The target is an RNA-binding S4 domain-containing protein from a Saprospiraceae bacterium.

Target sequence: MIELSIQLSGQEYIELNKLLKLMNVVDSGGMANQMILDGEVKVNGNPAHEKRKKIRPGDVVAIGDHRIEVIAQDPEL

Starting antibody Fv, with the heavy chain (HC) and light chain (LC) each numbered sequentially: VH: QVQLKQSGPGLVQPSQSLSITCTVSGFSLTDYHVHWVRQSPGKGLEWLGVIFVEGYIVYNTPFTSRLSINKDNSKSQVFFKMNSLQSNDTAIYYCARGGGGGKHVLDYWGQGTLVTVSA VL: DILLTQSPVILSVSPGERVSFSCRASQSVSSYLHWYQQRTNGSPRLLIKYASTLADGIPSRFSGSGSGTDFTLSINSVESEDIADYYCQQSRVLLLTFGAGTKLELK

Here is the predicted structure of the unmutated complex.
Amino acid sequence: MIELSIQLSGQEYIELNKLLKLMNVVDSGGMANQMILDGEVKVNGNPAHEKRKKIRPGDVVAIGDHRIEVIAQDPEL
Amino acid sequence: QVQLKQSGPGLVQPSQSLSITCTVSGFSLTDYHVHWVRQSPGKGLEWLGVIFVEGYIVYNTPFTSRLSINKDNSKSQVFFKMNSLQSNDTAIYYCARGGGGGKHVLDYWGQGTLVTVSA
Amino acid sequence: DILLTQSPVILSVSPGERVSFSCRASQSVSSYLHWYQQRTNGSPRLLIKYASTLADGIPSRFSGSGSGTDFTLSINSVESEDIADYYCQQSRVLLLTFGAGTKLELK
């Protein structure tokens, strides 16, 4: 199990397909989209089917061996 | 010519903070990610995190609570701050350019900043 | 975490000899394995990317091979400027990891 956190930089959310691509979970955006459509990705424990689903601070995305927590920008830093 | 230039060496008292500025030239922070890696005799090369072109940041999990990475694209600067340093944080700290496409090849490295945390 | 094990720890060779460095991954990294050179007091320098692609400006005496879990860096005729530490790094997963390094010495 690979656990990582991604911090947003002033954005309210990140789209699910972009998150998977940035975290190096998949080799291409097309692969990310297909895995979402196939129901292989869970958001907060529930299968996600929207490839552009908005993922917000506090959400947890699970795919394969990855568990990714989205966190907000630290205002002090 | 691609270059990453880091702020100079530091002596840090225990439990204090470390700040390093990485100033880049020959490329734009809107085109390349920047990674941070440290090197110590005890742990060798250790990846600390990355700031993406879009500004998202991923930290190596043990450092998430005390490490902050930010950047200013217009100044071509990336900022590294780590709090609560202890003696085992003594290392050479590097910034490095991440190759495009999310494959994270570190093709150019800064000169390194030696950070010594006094006992 | 993907563990990279480099062997041997030290290589001692004469100038002109062929030398090989080994890197073994704890799980497949496909061809997302890269090699770096670090001279004394220097920063790491990219040598080989994606297992076998020579980085820009690197002499052709360097080469890389392998995929999956077993990777090799080779220098076909060692020169004195090649005295350095050599590291492998995987990028199959974002939590990037490095091997512990192999030191090249000349006799």

All structures and binding outcomes described here come from computation, and none has been measured.

The first design changes HC glycine 55 to asparagine and HC lysine 103 to glycine, and predicted binding is about the same. HC Asn55 rests against the target's Ser9 and bonds to it through backbone, where glycine only grazed it. HC Lys103 had little contact with target Asp27, and its replacement has none that lasts. The starting antibody remains the reference, the design on which new substitutions are made and against which they are compared.

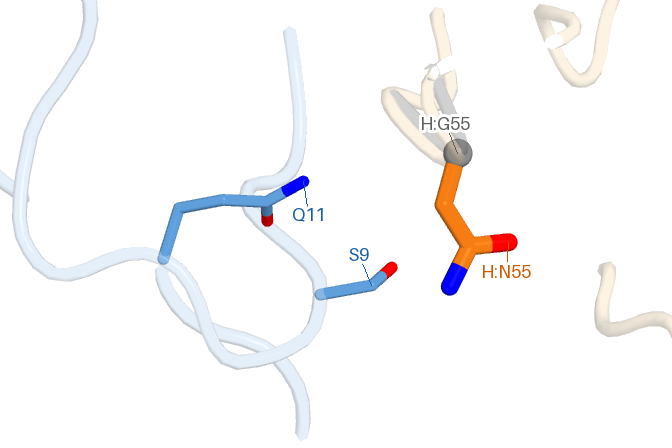
HC glycine 55 to asparagine near target Ser9 and Gln11, with the old side chain gray, the new one orange and target residues blue. Only one of the repeated predictions is pictured each time, with dashes for its possible hydrogen bonds; the description keeps to bonds found in a majority of the models.

With HC valine 58 to glutamine and HC tyrosine 59 to serine, predicted affinity decreases sharply. HC Val58 sat against the target's Leu4, Ile6 and Met23, but glutamine keeps only Met23. Serine loses the tyrosine's hydrogen bond and packing with target Gln7. A polar amide in a hydrophobic patch and the missing ring could each be costly, and neither substitution is kept.

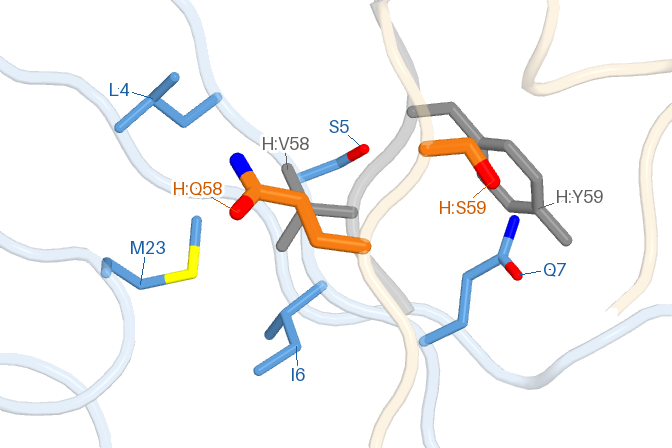
HC valine 58 to glutamine and tyrosine 59 to serine, with target Leu4, Ile6, Gln7 and Met23.

Changing HC isoleucine 57 to valine and HC valine 58 to alanine makes predicted binding stronger. HC Val57 preserves the backbone hydrogen bond with target Gln7. HC Ala58 touches only Met23 of the target's hydrophobic patch, while HC Trp47 and LC Leu94 now reach target Leu4. Smaller side chains may let neighboring residues settle closer. This design becomes the reference.

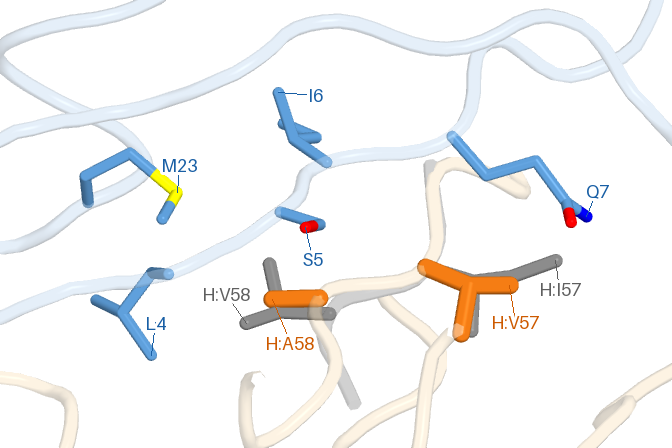
HC isoleucine 57 to valine and valine 58 to alanine, with target Leu4, Ile6, Gln7 and Met23.

A design with LC arginine 92 to asparagine and LC leucine 95 to proline scores below the reference in predicted binding. The backbone hydrogen bond from LC position 92 to target Asn24 survives. However, LC Leu95 covered both Ile2 and Leu4 of the target, and proline reaches only Leu4. LC Val93 also loses target Ile2, so poorer coverage of this hydrophobic stretch is a plausible cause.

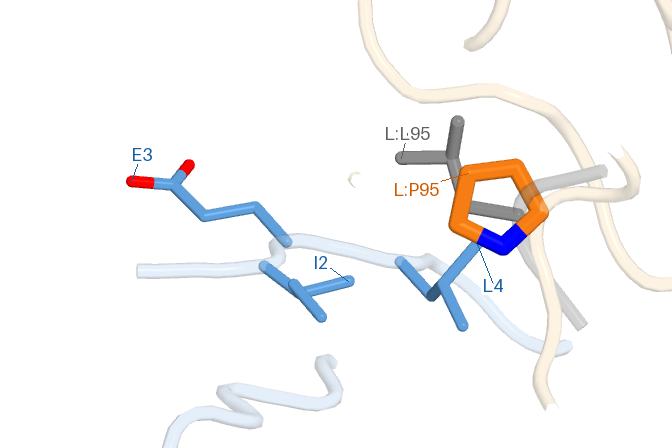
LC leucine 95 to proline, with target Ile2, Glu3 and Leu4.

Pairing HC glycine 55 to glutamine with HC tyrosine 59 to asparagine is computed to be unfavorable. HC Gln55 gains contact with target Ser9. HC Asn59 keeps the backbone bond to target Ser5, but gives up the tyrosine's hydrogen bond to Gln7 and its packing on Gln7 and Ile71. Losing the ring probably outweighs the gain, and the reference stands.

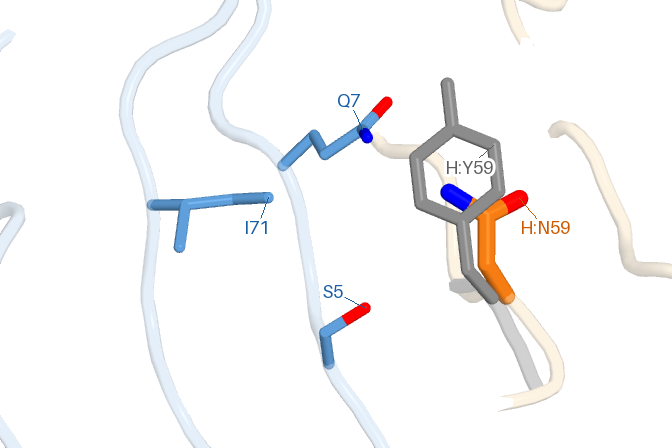
HC tyrosine 59 to asparagine, with target Ser5, Gln7 and Ile71.

Next come HC tyrosine 56 to asparagine and LC tyrosine 32 to lysine, and predicted affinity increases. HC Tyr56 spread across the target's Ile6, Leu8, Gln11, Ile14, Lys18 and Leu22. Asparagine retains Ile6, Leu8 and Leu22 and adds a hydrogen bond to the Ser9 backbone. LC Lys32 forms a salt bridge with target Asp27, which tyrosine hardly reached. Either new polar interaction could be responsible, and both substitutions enter the reference.

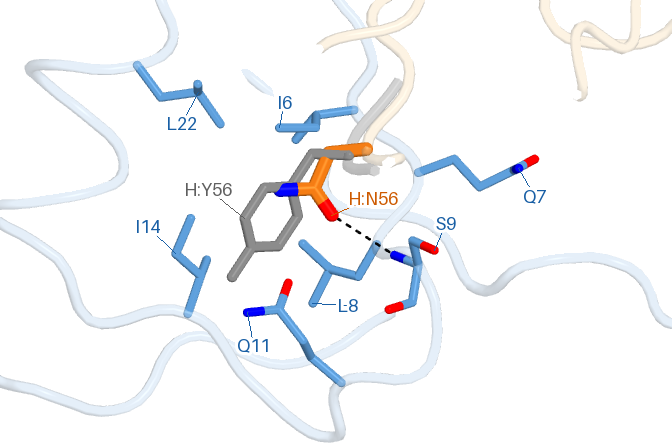
HC tyrosine 56 to asparagine, with target Ile6, Leu8, Ser9, Gln11, Ile14 and Leu22.

When HC phenylalanine 52 to proline is combined with HC glutamate 54 to alanine, predicted binding is much weaker. HC Phe52 lay against target Leu22, while HC Glu54 only brushed the target. No reliable bound structure emerges, so new contacts cannot be read. Proline removes the ring and may also distort the second HC binding loop. The pair is discarded.

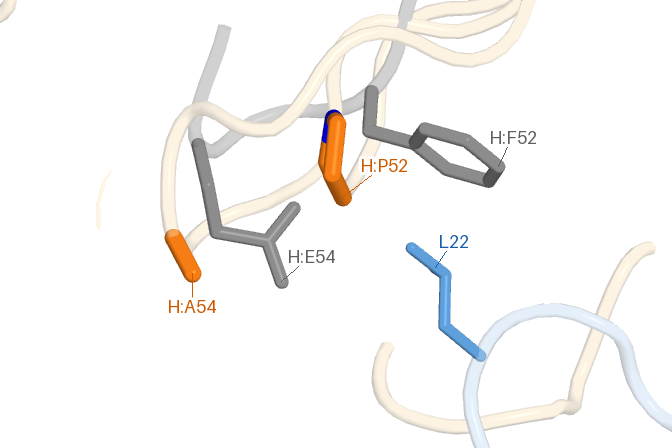
HC phenylalanine 52 to proline and glutamate 54 to alanine, with target Leu22.

Returning HC asparagine 56 to tyrosine, along with LC valine 93 to proline, leaves predicted affinity essentially level. Tyrosine regains target Gln11 and Ile14 but gives up the bond to Ser9. LC Pro93 trades target Ile2 for Val25 and His66. The reference stays. Because LC Lys32 is still present, the result hints that the salt bridge contributed to the earlier gain, though the proline clouds the comparison.

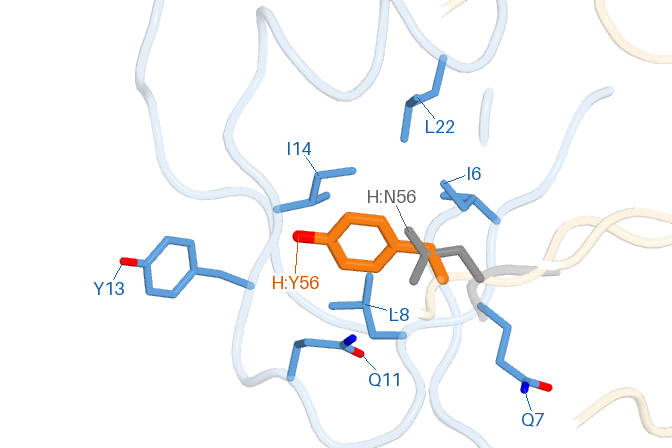
HC asparagine 56 to tyrosine, with target Ile6, Leu8, Gln11, Ile14 and Leu22.

The combination of LC arginine 92 to tyrosine and LC leucine 95 to arginine is computed to be strongly unfavorable. LC Tyr92 makes a backbone hydrogen bond to target Asn24. LC Arg95 bonds to the backbone of target Glu3 and still touches Leu4, but loses Ile2. A charge probably suits this hydrophobic spot poorly despite the added bonds, and the reference is retained.

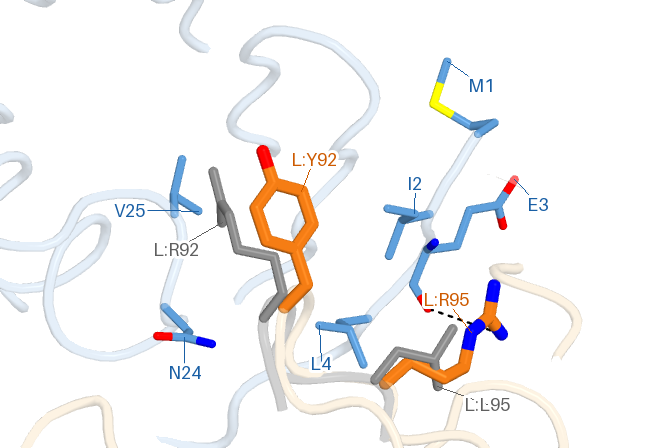
LC arginine 92 to tyrosine and leucine 95 to arginine, with target Ile2, Glu3, Leu4, Asn24 and Val25.

HC alanine 58 to glutamine, together with LC arginine 92 to tyrosine, scores far below the reference in predicted binding. The modelled complex is too uncertain to interpret. Glutamine may crowd the place where alanine met target Met23. Still, each substitution has already appeared in another much weaker design, so the blame cannot be assigned to one.

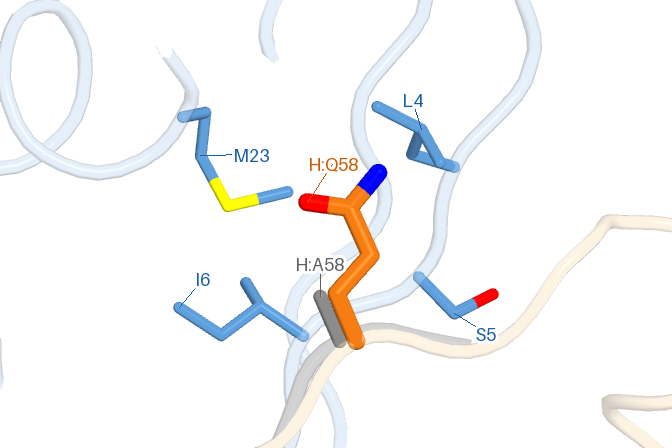
HC alanine 58 to glutamine, overlaid on the earlier design's pose, with target Leu4, Ser5, Ile6 and Met23.

With HC alanine 58 to tryptophan and HC glycine 102 to tyrosine, predicted affinity falls steeply. Two large rings replace tiny residues beside the target's Met23 and Asn24, and the Fv has no dependable placement. Crowding is a reasonable guess, since every design with a residue larger than valine at HC position 58 has fared badly. Neither change is carried forward.

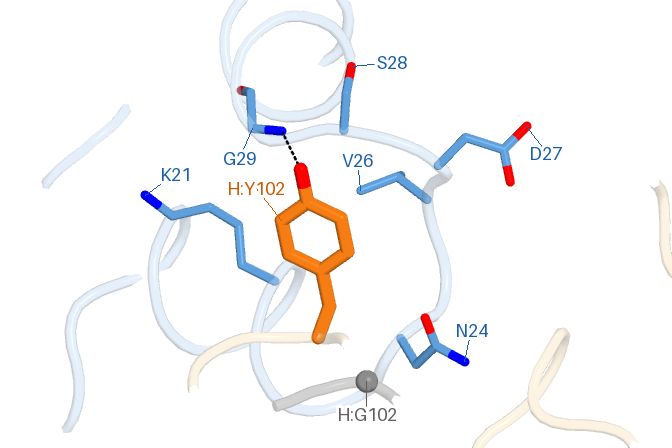
HC glycine 102 to tyrosine, with target Lys21, Asn24 and Asp27.

Substituting HC glycine 55 to asparagine and LC leucine 94 to tyrosine gives weaker predicted binding. HC Asn55 scarcely meets target Ser9 this time. LC Tyr94 keeps the leucine's contacts with target Leu4 and Met23 and adds Asn24 and His66, but HC Trp47 loses Leu4 and HC Asn56 loses its Ser9 bond. The asparagine was tolerated in the first design, so the larger ring may be displacing its neighbors. The reference holds.

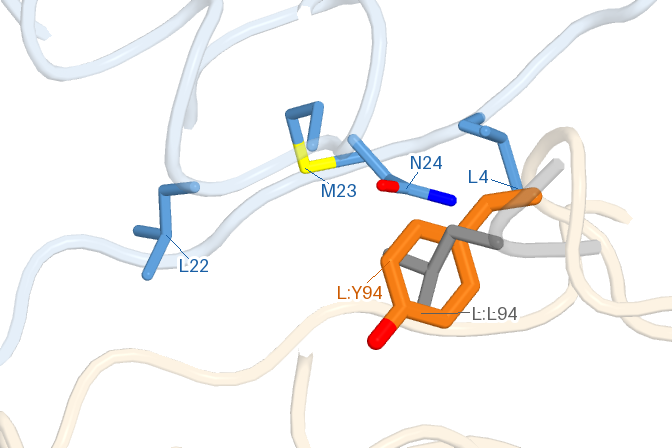
LC leucine 94 to tyrosine, with target Leu4, Leu22, Met23 and Asn24.

Introducing LC serine 91 to aspartate and LC arginine 92 to aspartate is computed to be favorable. LC Asp91 keeps the serine's backbone bond to target Asn24, and LC Asp92, like the arginine, makes only glancing contact. The larger change lies nearby, where HC Gly102 and HC His104 both gain hydrogen bonds to target Asn24. The acidic pair may act indirectly by positioning the third HC binding loop. This design is now the reference.

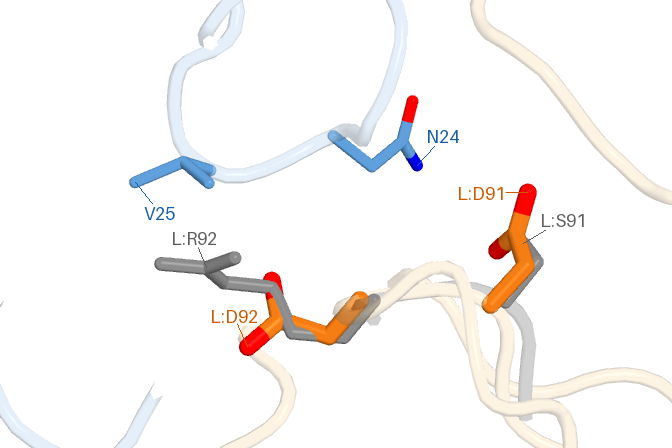
LC serine 91 to aspartate and arginine 92 to aspartate, with target Asn24 and Val25.

Predicted binding changes little with HC phenylalanine 52 to tyrosine and HC glycine 102 to asparagine. The tyrosine ring still lies on target Leu22 and adds a hydrogen bond to its backbone. HC Asn102 preserves the backbone bond to target Asn24, although LC Asp91 loses its own. Both substitutions appear tolerated, but neither is adopted.

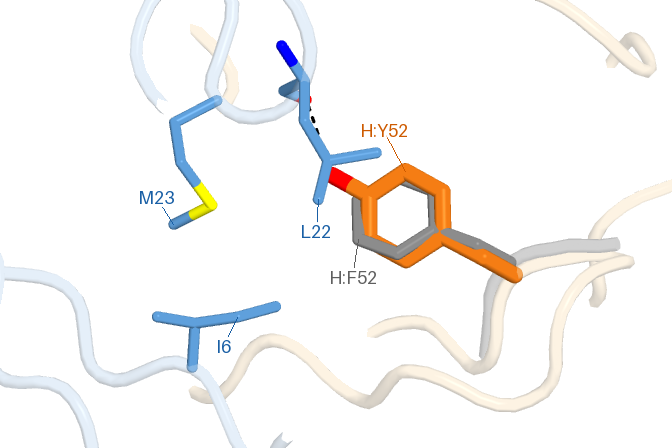
HC phenylalanine 52 to tyrosine, with target Ile6, Leu22 and Met23.

Replacing two rings, HC phenylalanine 52 to isoleucine and HC tyrosine 59 to methionine, greatly decreases predicted affinity. Isoleucine still touches target Leu22. Methionine keeps the backbone bond to target Ser5 but packs against Gln7 instead of Ile71. HC Asn56 also loses target Leu8 and Ser9. Hydrophobicity alone seems insufficient, perhaps because flat rings help seat this part of the HC. The reference is unchanged.

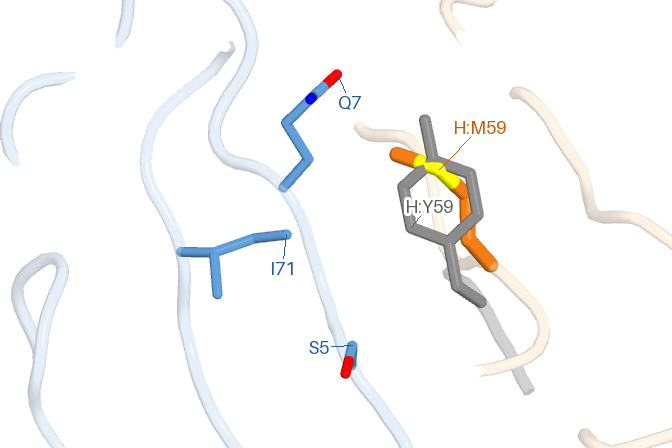
HC tyrosine 59 to methionine, with target Ser5, Gln7 and Ile71.

A design carrying HC phenylalanine 52 to leucine and LC aspartate 91 to serine scores below the reference in predicted affinity. Both positions keep their target partners, Leu22 and Asn24 respectively. Yet HC Asn56 again loses target Leu8 and Ser9, and HC Ala58 loses Met23. This fits a supporting role for the ring at HC position 52, though removing the aspartate may also matter.

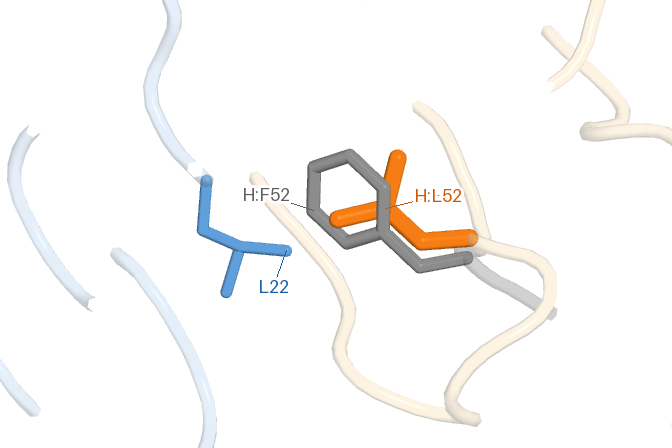
HC phenylalanine 52 to leucine, with target Leu22.

HC glycine 99 to leucine with HC glycine 102 to glutamate is computed to be roughly neutral, and the reference remains. HC position 99 has no lasting target contact before or after. Both HC Glu102 and HC His104 now lack the hydrogen bonds to target Asn24. The contacts do not explain why this costs so little, and the result cautions against crediting those bonds for the gain from the aspartates.

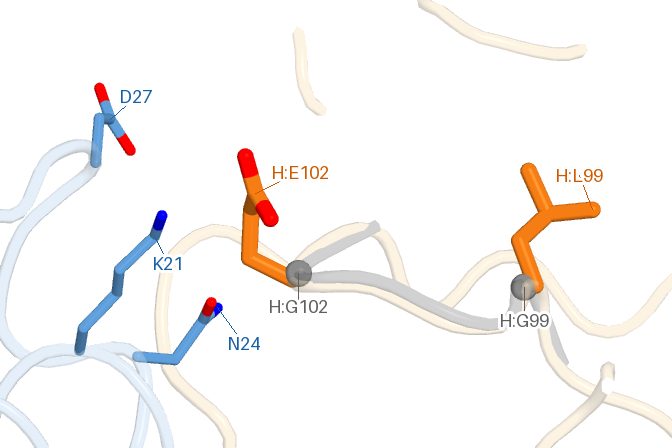
HC glycine 99 to leucine and glycine 102 to glutamate, with target Lys21, Asn24 and Asp27.

After HC glutamate 54 to methionine and HC asparagine 56 to serine, predicted binding is far weaker. Methionine, like the glutamate, sits at the edge of the interface. Serine keeps target Ile6 and the Ser9 backbone bond but no longer reaches Leu8, which both asparagine and tyrosine could cover. It may simply be too short, although the lost charge at HC position 54 could contribute. These substitutions are dropped.

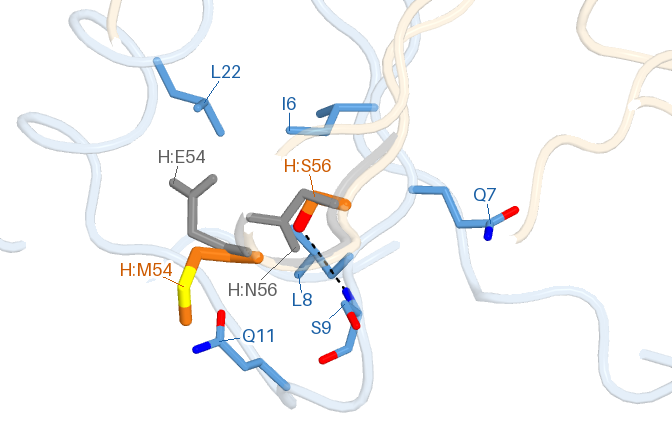
HC glutamate 54 to methionine and asparagine 56 to serine, with target Ile6, Leu8, Ser9 and Leu22.

The best design overall is the reference established by the two aspartates. It carries HC Asn56, Val57 and Ala58 with LC Lys32, Asp91 and Asp92, and its predicted binding is far stronger than that of the starting antibody.

Final sequence: VH: QVQLKQSGPGLVQPSQSLSITCTVSGFSLTDYHVHWVRQSPGKGLEWLGVIFVEGNVAYNTPFTSRLSINKDNSKSQVFFKMNSLQSNDTAIYYCARGGGGGKHVLDYWGQGTLVTVSA VL: DILLTQSPVILSVSPGERVSFSCRASQSVSSKLHWYQQRTNGSPRLLIKYASTLADGIPSRFSGSGSGTDFTLSINSVESEDIADYYCQQDDVLLLTFGAGTKLELK

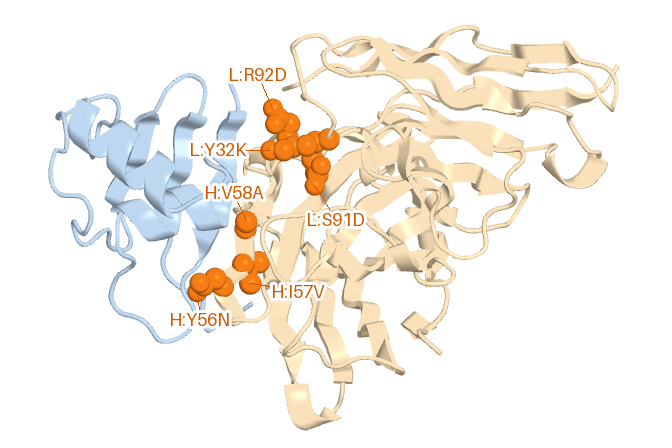
The whole final complex, with the target pale blue, the binder pale orange and side chains that differ from the start as orange spheres.

For this target, the predictions favor a binder that pairs backbone to backbone with the strand bearing Ser5 and Gln7, here through HC Tyr59 and Val57, while covering the adjacent hydrophobic surface. They favor an aromatic ring at HC position 52 against target Leu22, tyrosine at HC 59 against Ile71, and a small nonpolar residue at HC 58 beside Met23. HC 56 appears to need enough reach for target Ile6 and Leu8, which asparagine or tyrosine supplies. On the LC, they favor leucines at 94 and 95 over target Ile2, Leu4 and Met23, lysine at 32 opposite Asp27, and aspartates at 91 and 92 near Asn24.

Since the substitutions came in pairs, each preference is an inference. The predictions argue against losing the rings at HC 52 and 59, enlarging HC 58, shortening HC 56 to serine, placing tyrosine at LC 92 or 94, and placing proline or arginine at LC 95. Extra hydrogen bonds are not expected to help much when they come at the expense of packing on the target's hydrophobic residues.